Engineer: The target is an Sm domain-containing protein from Dothideomycetes, with this sequence: MSNERAVGYLTQLIGKTLRITVTDNRMFEGQMKCTDRDRNVILALTHEYRPPSEEAIKKAIAESGSSSVTLPHSSRFMGLVVVPGEHITKIELEDRSLNQPPVL

The starting binder is a nanobody, numbered sequentially along its chain: EVQLVESGGGVVQPGGSLRLSCAASGFTFSNSGMYWYRQAAGIERELIASINSYGYTFYVDSVKGRFTISRDNSENTMYLQMNSLRAEDTGLYYCARLGLSGKRFTVISFDQNFYWGQGTLVTVSS

The predicted pose of the binder on its target:
């Protein structure tokens, strides 16, 4: 997809809450503030979520005796974050029209 | 149900003007971002302009300075004012809204999870 088309889609998201997944599988959830021609995204009020490490997964599998486990992502608040567009693998948009509006 | 109905298309000479309208129903228009696309024969639909619920606008370079997108939330209507029209502006013009999954978060797909109108034809010829 062209950068111009991608920037057009991203402009619609200004003011909305996004979840942005990046190439190292971190996820950033925050309010979309702006974008540029390189599809960089600036998020405010952003939480970073990290997947569990391979060691943590292996340990949980061994302890559970199961072939699979569910582990929570770790999280931290980061405030204002610039997400480089070249690293973005997935963008999710919060649908406030189907849920109660967020308190501002 | 979501409905989008375009109107205002027609035949116009190069350099002329048209104003397109998109009447919307079946969703909370004032909370939704809206898009204008166009499709020339044999080409896939292309984004030309968008406007979000806060009034932020985007235009592709080929229409900047000539087209103006606007919205009237009290009438659930989006507009596209097209000035200085050129032959390459000929095509079927669609309004669109992003379709959502019904979940709190929806993955944005660049392929096609939009609701579309039926389109209004704009022909720019001498």
């Amino acid at each position: 997809m062209s950068n111009e088309r991608a920037v057009g889609y991203l402009t619609q998201l200004i003011g909305k809450t996004l979840r942005i997944t990046v190439t190292d599988n971190r996820m950033f959830e925050g309010q979309m503030k702006c974008t540029d021609r390189d599809r960089n995204v600036i998020l405010a009020l952003t939480h970073e979520y990290r997947p569990p490490s391979e060691e943590a997964i292996k340990k949980a599998i061994a302890e559970s005796g199961s072939s699979s486990v569910t582990l929570p992502h770790s999280s931290r608040f980061m405030g204002l974050v610039v997400v480089p567009g070249e690293h973005i693998t997935k963008i999710e948009l919060e649908d406030r029209s189907l849920n109660q509006p967020p308190v501002l | 149900e979501v409905q989008l109905v375009e109107s205002g298309g027609g035949v116009v000479q190069p350099g002329g003007s048209l104003r397109l309208s998109c009447a919307a129903s079946g969703f909370t228009f004032s909370n939704s971002g809206m898009y204008w696309y166009r499709q020339a024969a044999g080409i896939e639909r292309e984004l030309i302009a968008s406007i979000n619920s806060y009034g932020y606008t985007f235009y592709v370079d080929s229409v900047k300075g000539r087209f103006t997108i606007s919205r009237d939330n009290s009438e659930n209507t989006m507009y596209l004012q097209m000035n200085s029209l050129r032959a390459e502006d000929t095509g079927l013009y669609y309004c669109a809204r992003l379709g959502l999954s019904g979940k709190r978060f929806t993955v944005i797909s660049f392929d096609q999870n939009f609701y579309w109108g039926q389109g209004t034809l704009v022909t720019v010829s001498s």

Analyst: All structures and outcomes here come from computation, not from laboratory measurement.

Engineer: What does F105W in the binder's CDR3 do?

Analyst: It ranks higher than the start and becomes the working design. The starting nanobody cannot be placed reliably on the target, whereas W105 lies against target T17, L18, R19, E29, E92, L93 and E94. The larger indole probably anchors the loop by covering more of these strands.

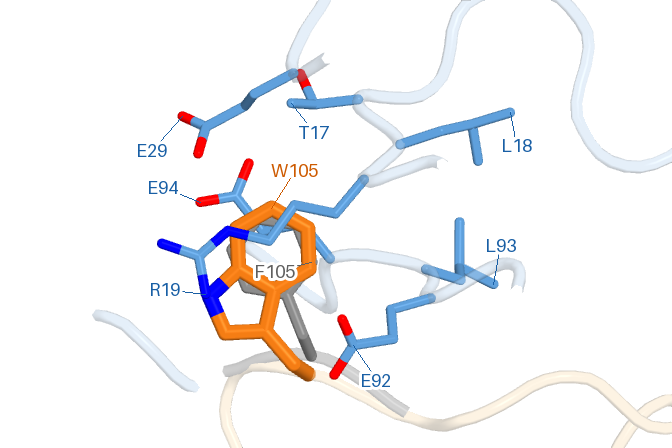
F105W with target T17, L18, R19, E29 and E92 to E94, showing the old side chain in gray, the new in orange and target residues in blue. Dashes in these pictures mark polar contacts in a single prediction; only those that persist from model to model count as bonds in the text.

Engineer: And M34Y, in CDR1?

Analyst: The rank is about the same, so M34 stays. Both residues hydrogen-bond to target Q12 through their backbone, which may be why the side chain matters little.

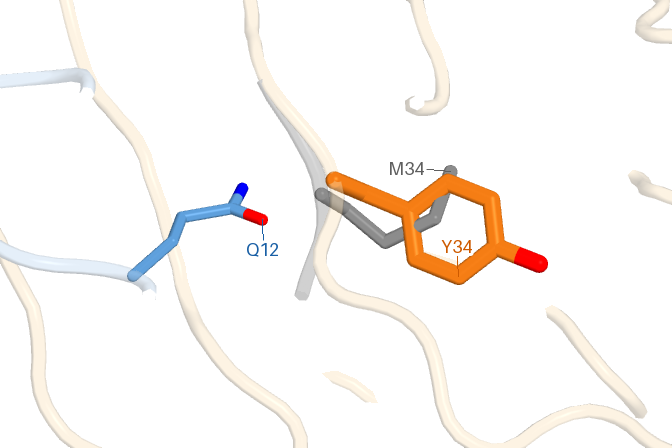
M34Y beside target Q12.

Engineer: How does K103W in CDR3 fare?

Analyst: It underperforms in silico and is dropped. K103 only brushes target D95 and L98, yet with tryptophan there is no dependable binding mode. A flexible, charged side chain may suit this spot better than a bulky ring, though such light contacts explain little.

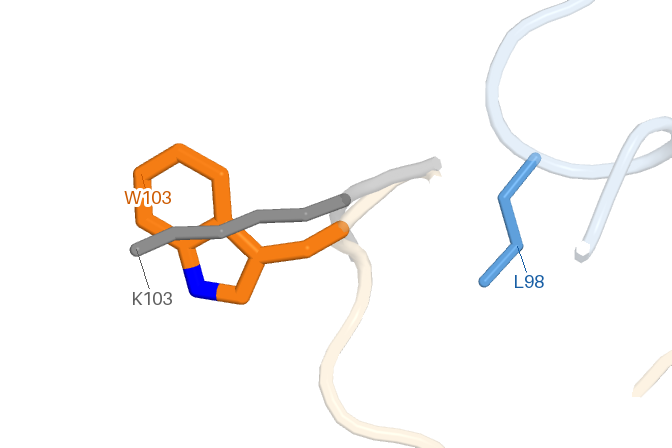
K103W beside target L98.

Engineer: What about Y54S in CDR2?

Analyst: Predicted affinity is essentially unchanged, and the working design keeps Y54. The tyrosine rests against target G15 and K16, while serine makes no lasting contact, so the ring seems to add little overall.

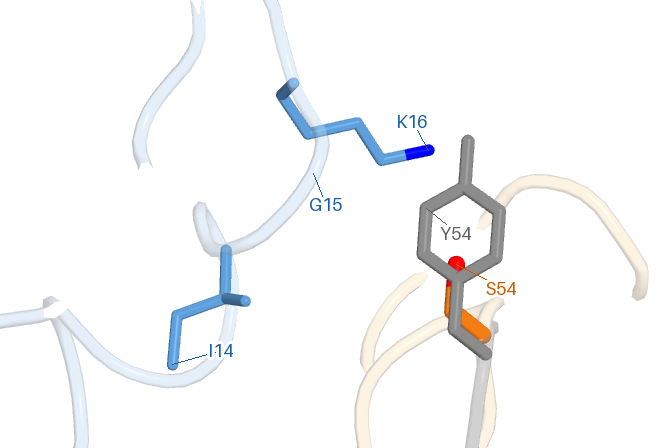
Y54S with target I14, G15 and K16.

Engineer: What happens with R104I in CDR3?

Analyst: Predicted affinity decreases sharply, so R104 stays. The arginine lies along target E94, forms a salt bridge with it, and shares a backbone hydrogen bond with target D95. The mutant has no reliable placement. Isoleucine cannot pair with the acid, and its branched shape may also disturb the backbone.

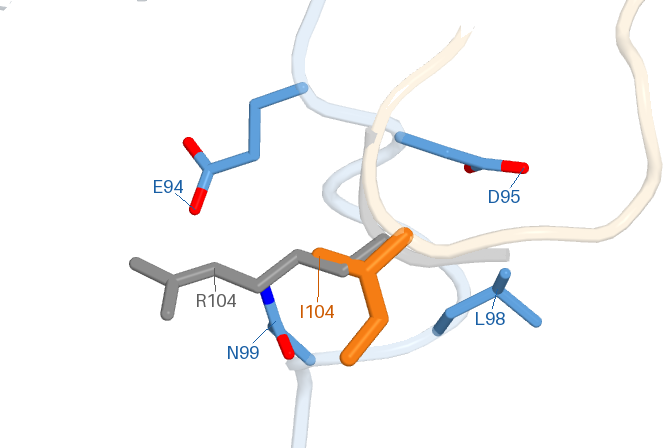
R104I with target E94, D95, L98 and N99.

Engineer: And K103R/T106D, in the same loop?

Analyst: The pair ranks lower and is set aside. In the working design, K103 grazes target D95 and L98, and T106 bonds backbone to backbone with target L93. The mutant's position on the target is uncertain. Aspartate tends to disfavor strand-like pairing, but either substitution could be responsible.

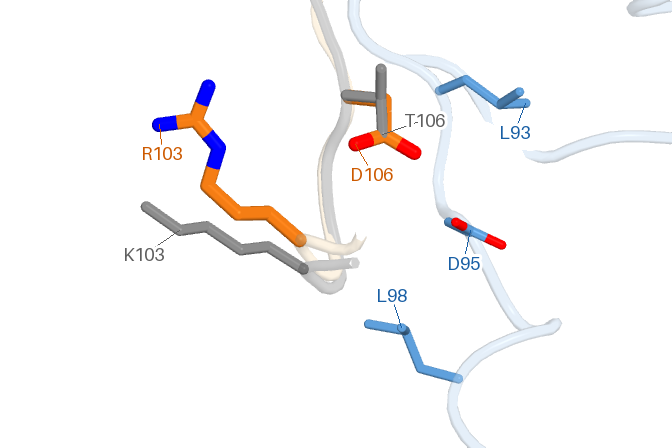
K103R/T106D with target L93, D95 and L98.

Engineer: What comes of G33D/G102Y, in CDR1 and CDR3?

Analyst: This mutant underperforms badly in silico, and both glycines stay. G33 lightly meets target Q12, as G102 does target L98; with both replaced, no convincing complex emerges. The new side chains may crowd the interface or restrict the loops, and their effects cannot be separated.

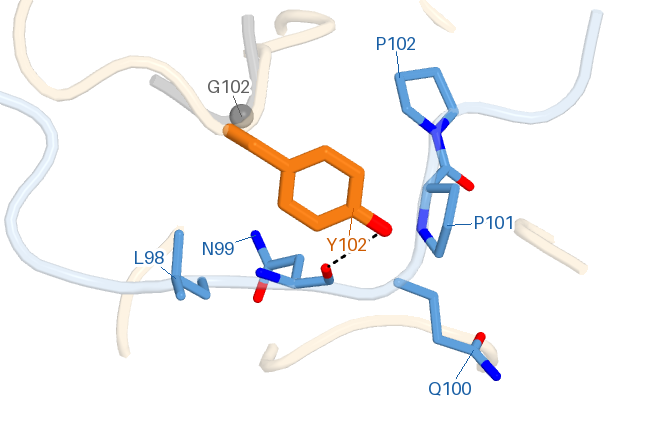
G102Y with target L98, N99, Q100, P101 and P102.

Engineer: How about N52L in CDR2?

Analyst: It ranks far lower and is discarded. N52 hydrogen-bonds to the backbone of target T11 and I14 and sits against Q12. Leucine is similar in size, but its side chain cannot make those bonds, which plausibly explains why the mutant finds no settled placement.

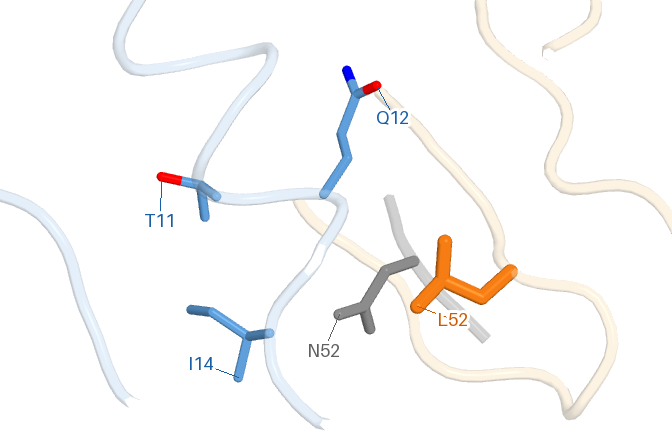
N52L with target T11, Q12 and I14.

Engineer: Back at binder position 54, what does Y54L do?

Analyst: Predicted affinity increases, and L54 joins the working design. Leucine touches target G15, where tyrosine touched both G15 and K16, and elsewhere binder D111 gains a salt bridge with target R5. Since serine was neutral, a compact hydrophobic group may fit best here, but the local contacts alone don't account for the gain.

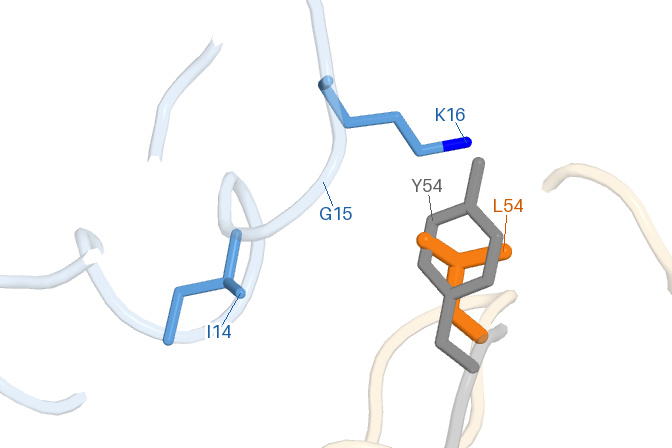
Y54L with target I14, G15 and K16.

Engineer: What of T57I/F114M, in CDR2 and CDR3?

Analyst: Together they outperform the working design in silico, and both are carried forward. Binder position 57 still skims target T11, and methionine leans on target Y9 as phenylalanine did. Binder F110 loses its contact with target A6. These contacts explain neither the improvement nor which substitution brings it.

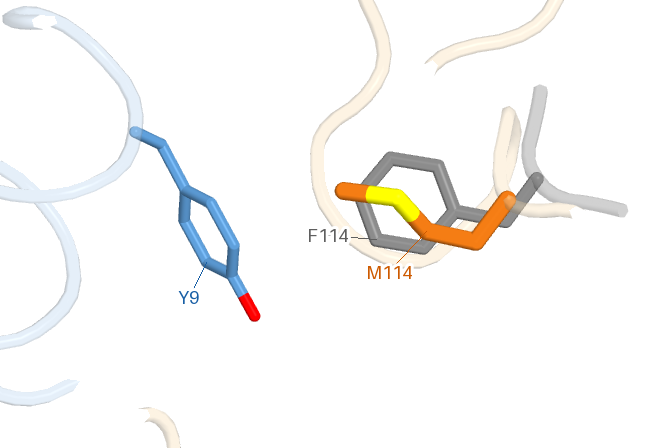
F114M beside target Y9.

Engineer: And S50Y in CDR2?

Analyst: That brings a large decrease in predicted affinity, so S50 is retained. Serine sits just within reach of target G8 and Q12, and the tyrosine mutant cannot be positioned with confidence. There is probably too little room for a ring against the target's helix.

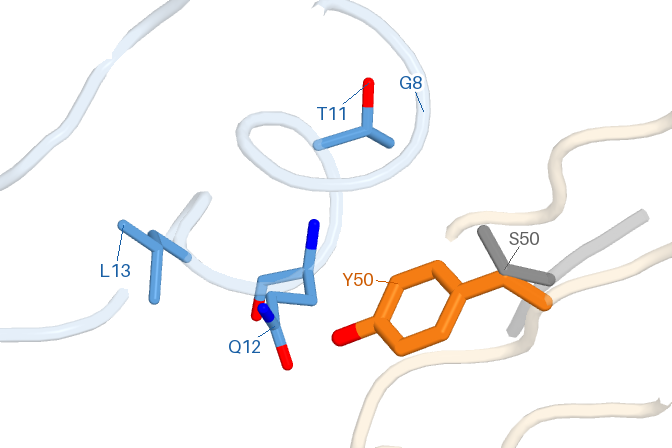
S50Y with target G8, T11, Q12 and L13.

Engineer: How does R104S in CDR3 compare with the working design?

Analyst: It ranks lower and is not kept. Serine preserves the backbone bond to target D95 but gives up the packing and salt bridge with E94. New contacts, from binder S50 to target Q12 and from the binder's G102 backbone to target D95, apparently don't compensate. Along with R104I, this suggests that arginine's pairing with E94 matters.

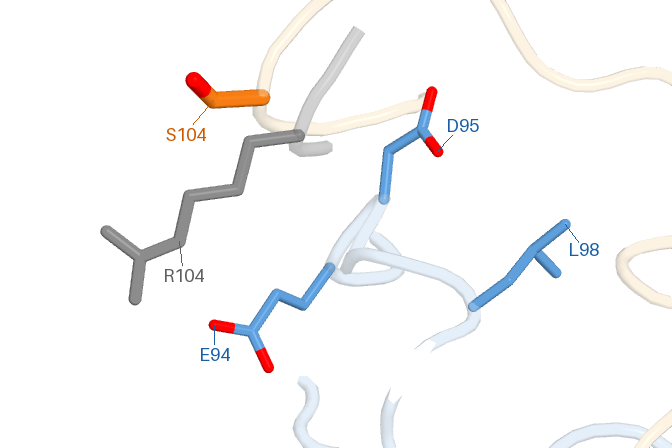
R104S with target E94, D95 and L98.

Engineer: What about G33A/L98I/Q112E, across the binder's CDR1 and CDR3?

Analyst: It ranks far higher and becomes the working design. A33 now rests on target Q12, which glycine scarcely reached. Binder I98 fits against target Y9 and L93, where leucine only grazed L93. Binder position 112 has no persistent contact before or after.

Elsewhere, the binder's N31 backbone bonds to target K16, binder Y35 bonds to the backbone of target Y9, and binder E46 settles against target R5. Binder M34 loses its bond to Q12, and binder Y37 its contacts with Y9. Snugger packing from an added methyl and a shifted branch is a plausible cause, but no single substitution can be credited.

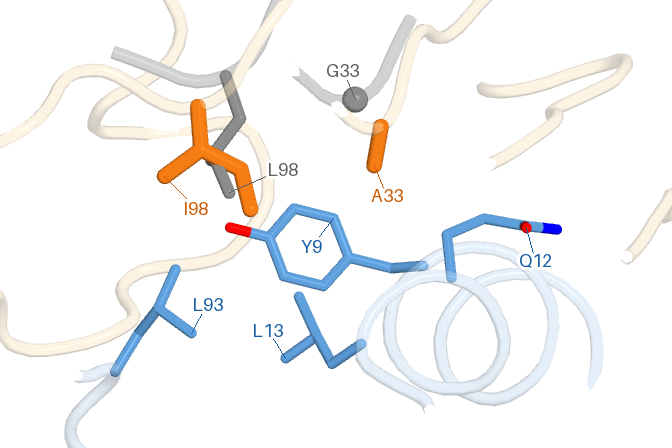
G33A/L98I with target Y9, Q12, L13 and L93.

Engineer: What does I98M/W105D/T106Y do in CDR3?

Analyst: It underperforms by a wide margin in silico and is dropped. The mutant has no trustworthy binding mode. It alters I98's fit against target Y9 and L93, W105's broad cover of the strands, and the residue whose backbone pairs with target L93. Swapping the indole for an acid near target E29, E92 and E94 looks costly, though that substitution isn't isolated.

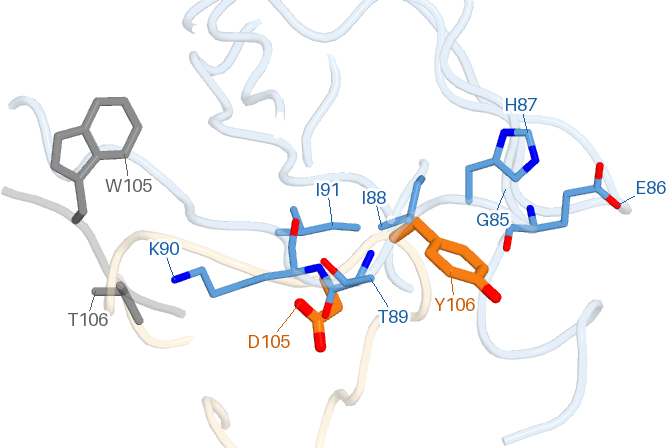
W105D/T106Y, with the mutant laid onto the earlier design's pose and target G85 to I91 drawn.

Engineer: And N31S/I51V/I108V, one in each CDR?

Analyst: Predicted affinity decreases, and none is adopted. Binder position 31 keeps its backbone bond to target K16, and 51 its faint contact with target Q12. V108 still pairs with the backbone of target I91 and touches I91 and L93, but lacks isoleucine's reach to target Y9 and L13. Binder E46 also loses its packing and salt bridge with target R5, while binder D111 leaves target M1 and pairs with R5. The shorter side chain at 108 is a reasonable suspect, though unproven.

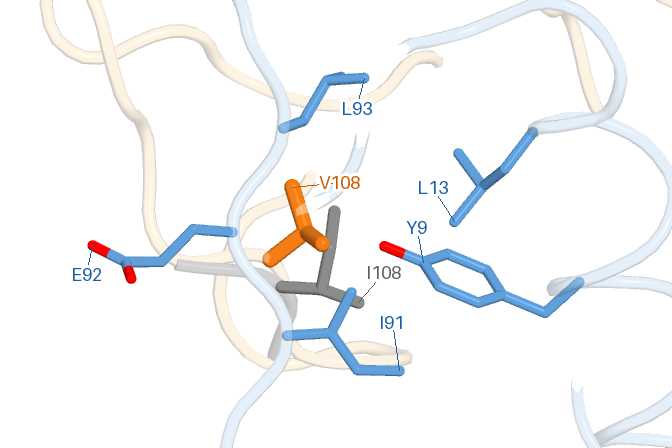
I108V with target Y9, L13, I91, E92 and L93.

Engineer: How does N31D in CDR1 turn out?

Analyst: It ranks about level, so N31 stays. The hydrogen bond to target K16 comes from the binder's backbone and persists with aspartate, as it did with serine.

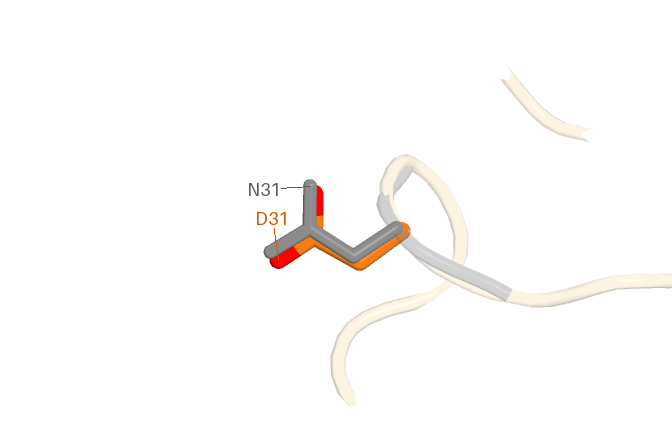
N31D, with no target residue close enough to be drawn.

Engineer: Which design is best overall?

Analyst: The one carrying G33A/Y54L/T57I/L98I/F105W/Q112E/F114M, which ranks far higher than the start and has a confidently predicted interface. Its sequence is: EVQLVESGGGVVQPGGSLRLSCAASGFTFSNSAMYWYRQAAGIERELIASINSLGYIFYVDSVKGRFTISRDNSENTMYLQMNSLRAEDTGLYYCARIGLSGKRWTVISFDENMYWGQGTLVTVSS

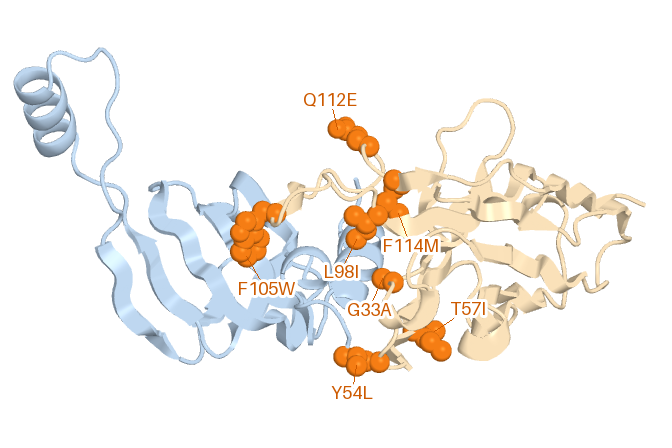
The whole final complex, with the target in pale blue, the binder in pale orange and side chains that differ from the start as orange spheres.

Engineer: What does this target want from a binder?

Analyst: The predictions favor a CDR3 that runs alongside the target's strand, with the backbones of binder R104, T106 and I108 bonded to target D95, L93 and I91. They favor arginine at 104 to pair with target E94, and tryptophan at 105 to span the neighboring strands. Hydrophobic binder residues I98, I108, F110 and M114 gather around target Y9, although their individual contributions are unresolved.

Around target Q12 on the helix, the preference appears to be for small or hydrogen-bonding side chains, as in binder A33, S50 and N52. Leucine is favored at binder position 54, which meets target I14 in the final model, and the binder's framework E46 adds a salt bridge to target R5. Binder positions 31 and 34 look more tolerant.

The predictions argue against bulky rings at binder positions 50 and 103, a nonpolar replacement for N52, and giving up R104. Less certainly, because these came in combinations, they also discourage aspartate at 33, 105 or 106, tyrosine at 102 or 106, and shortening I108.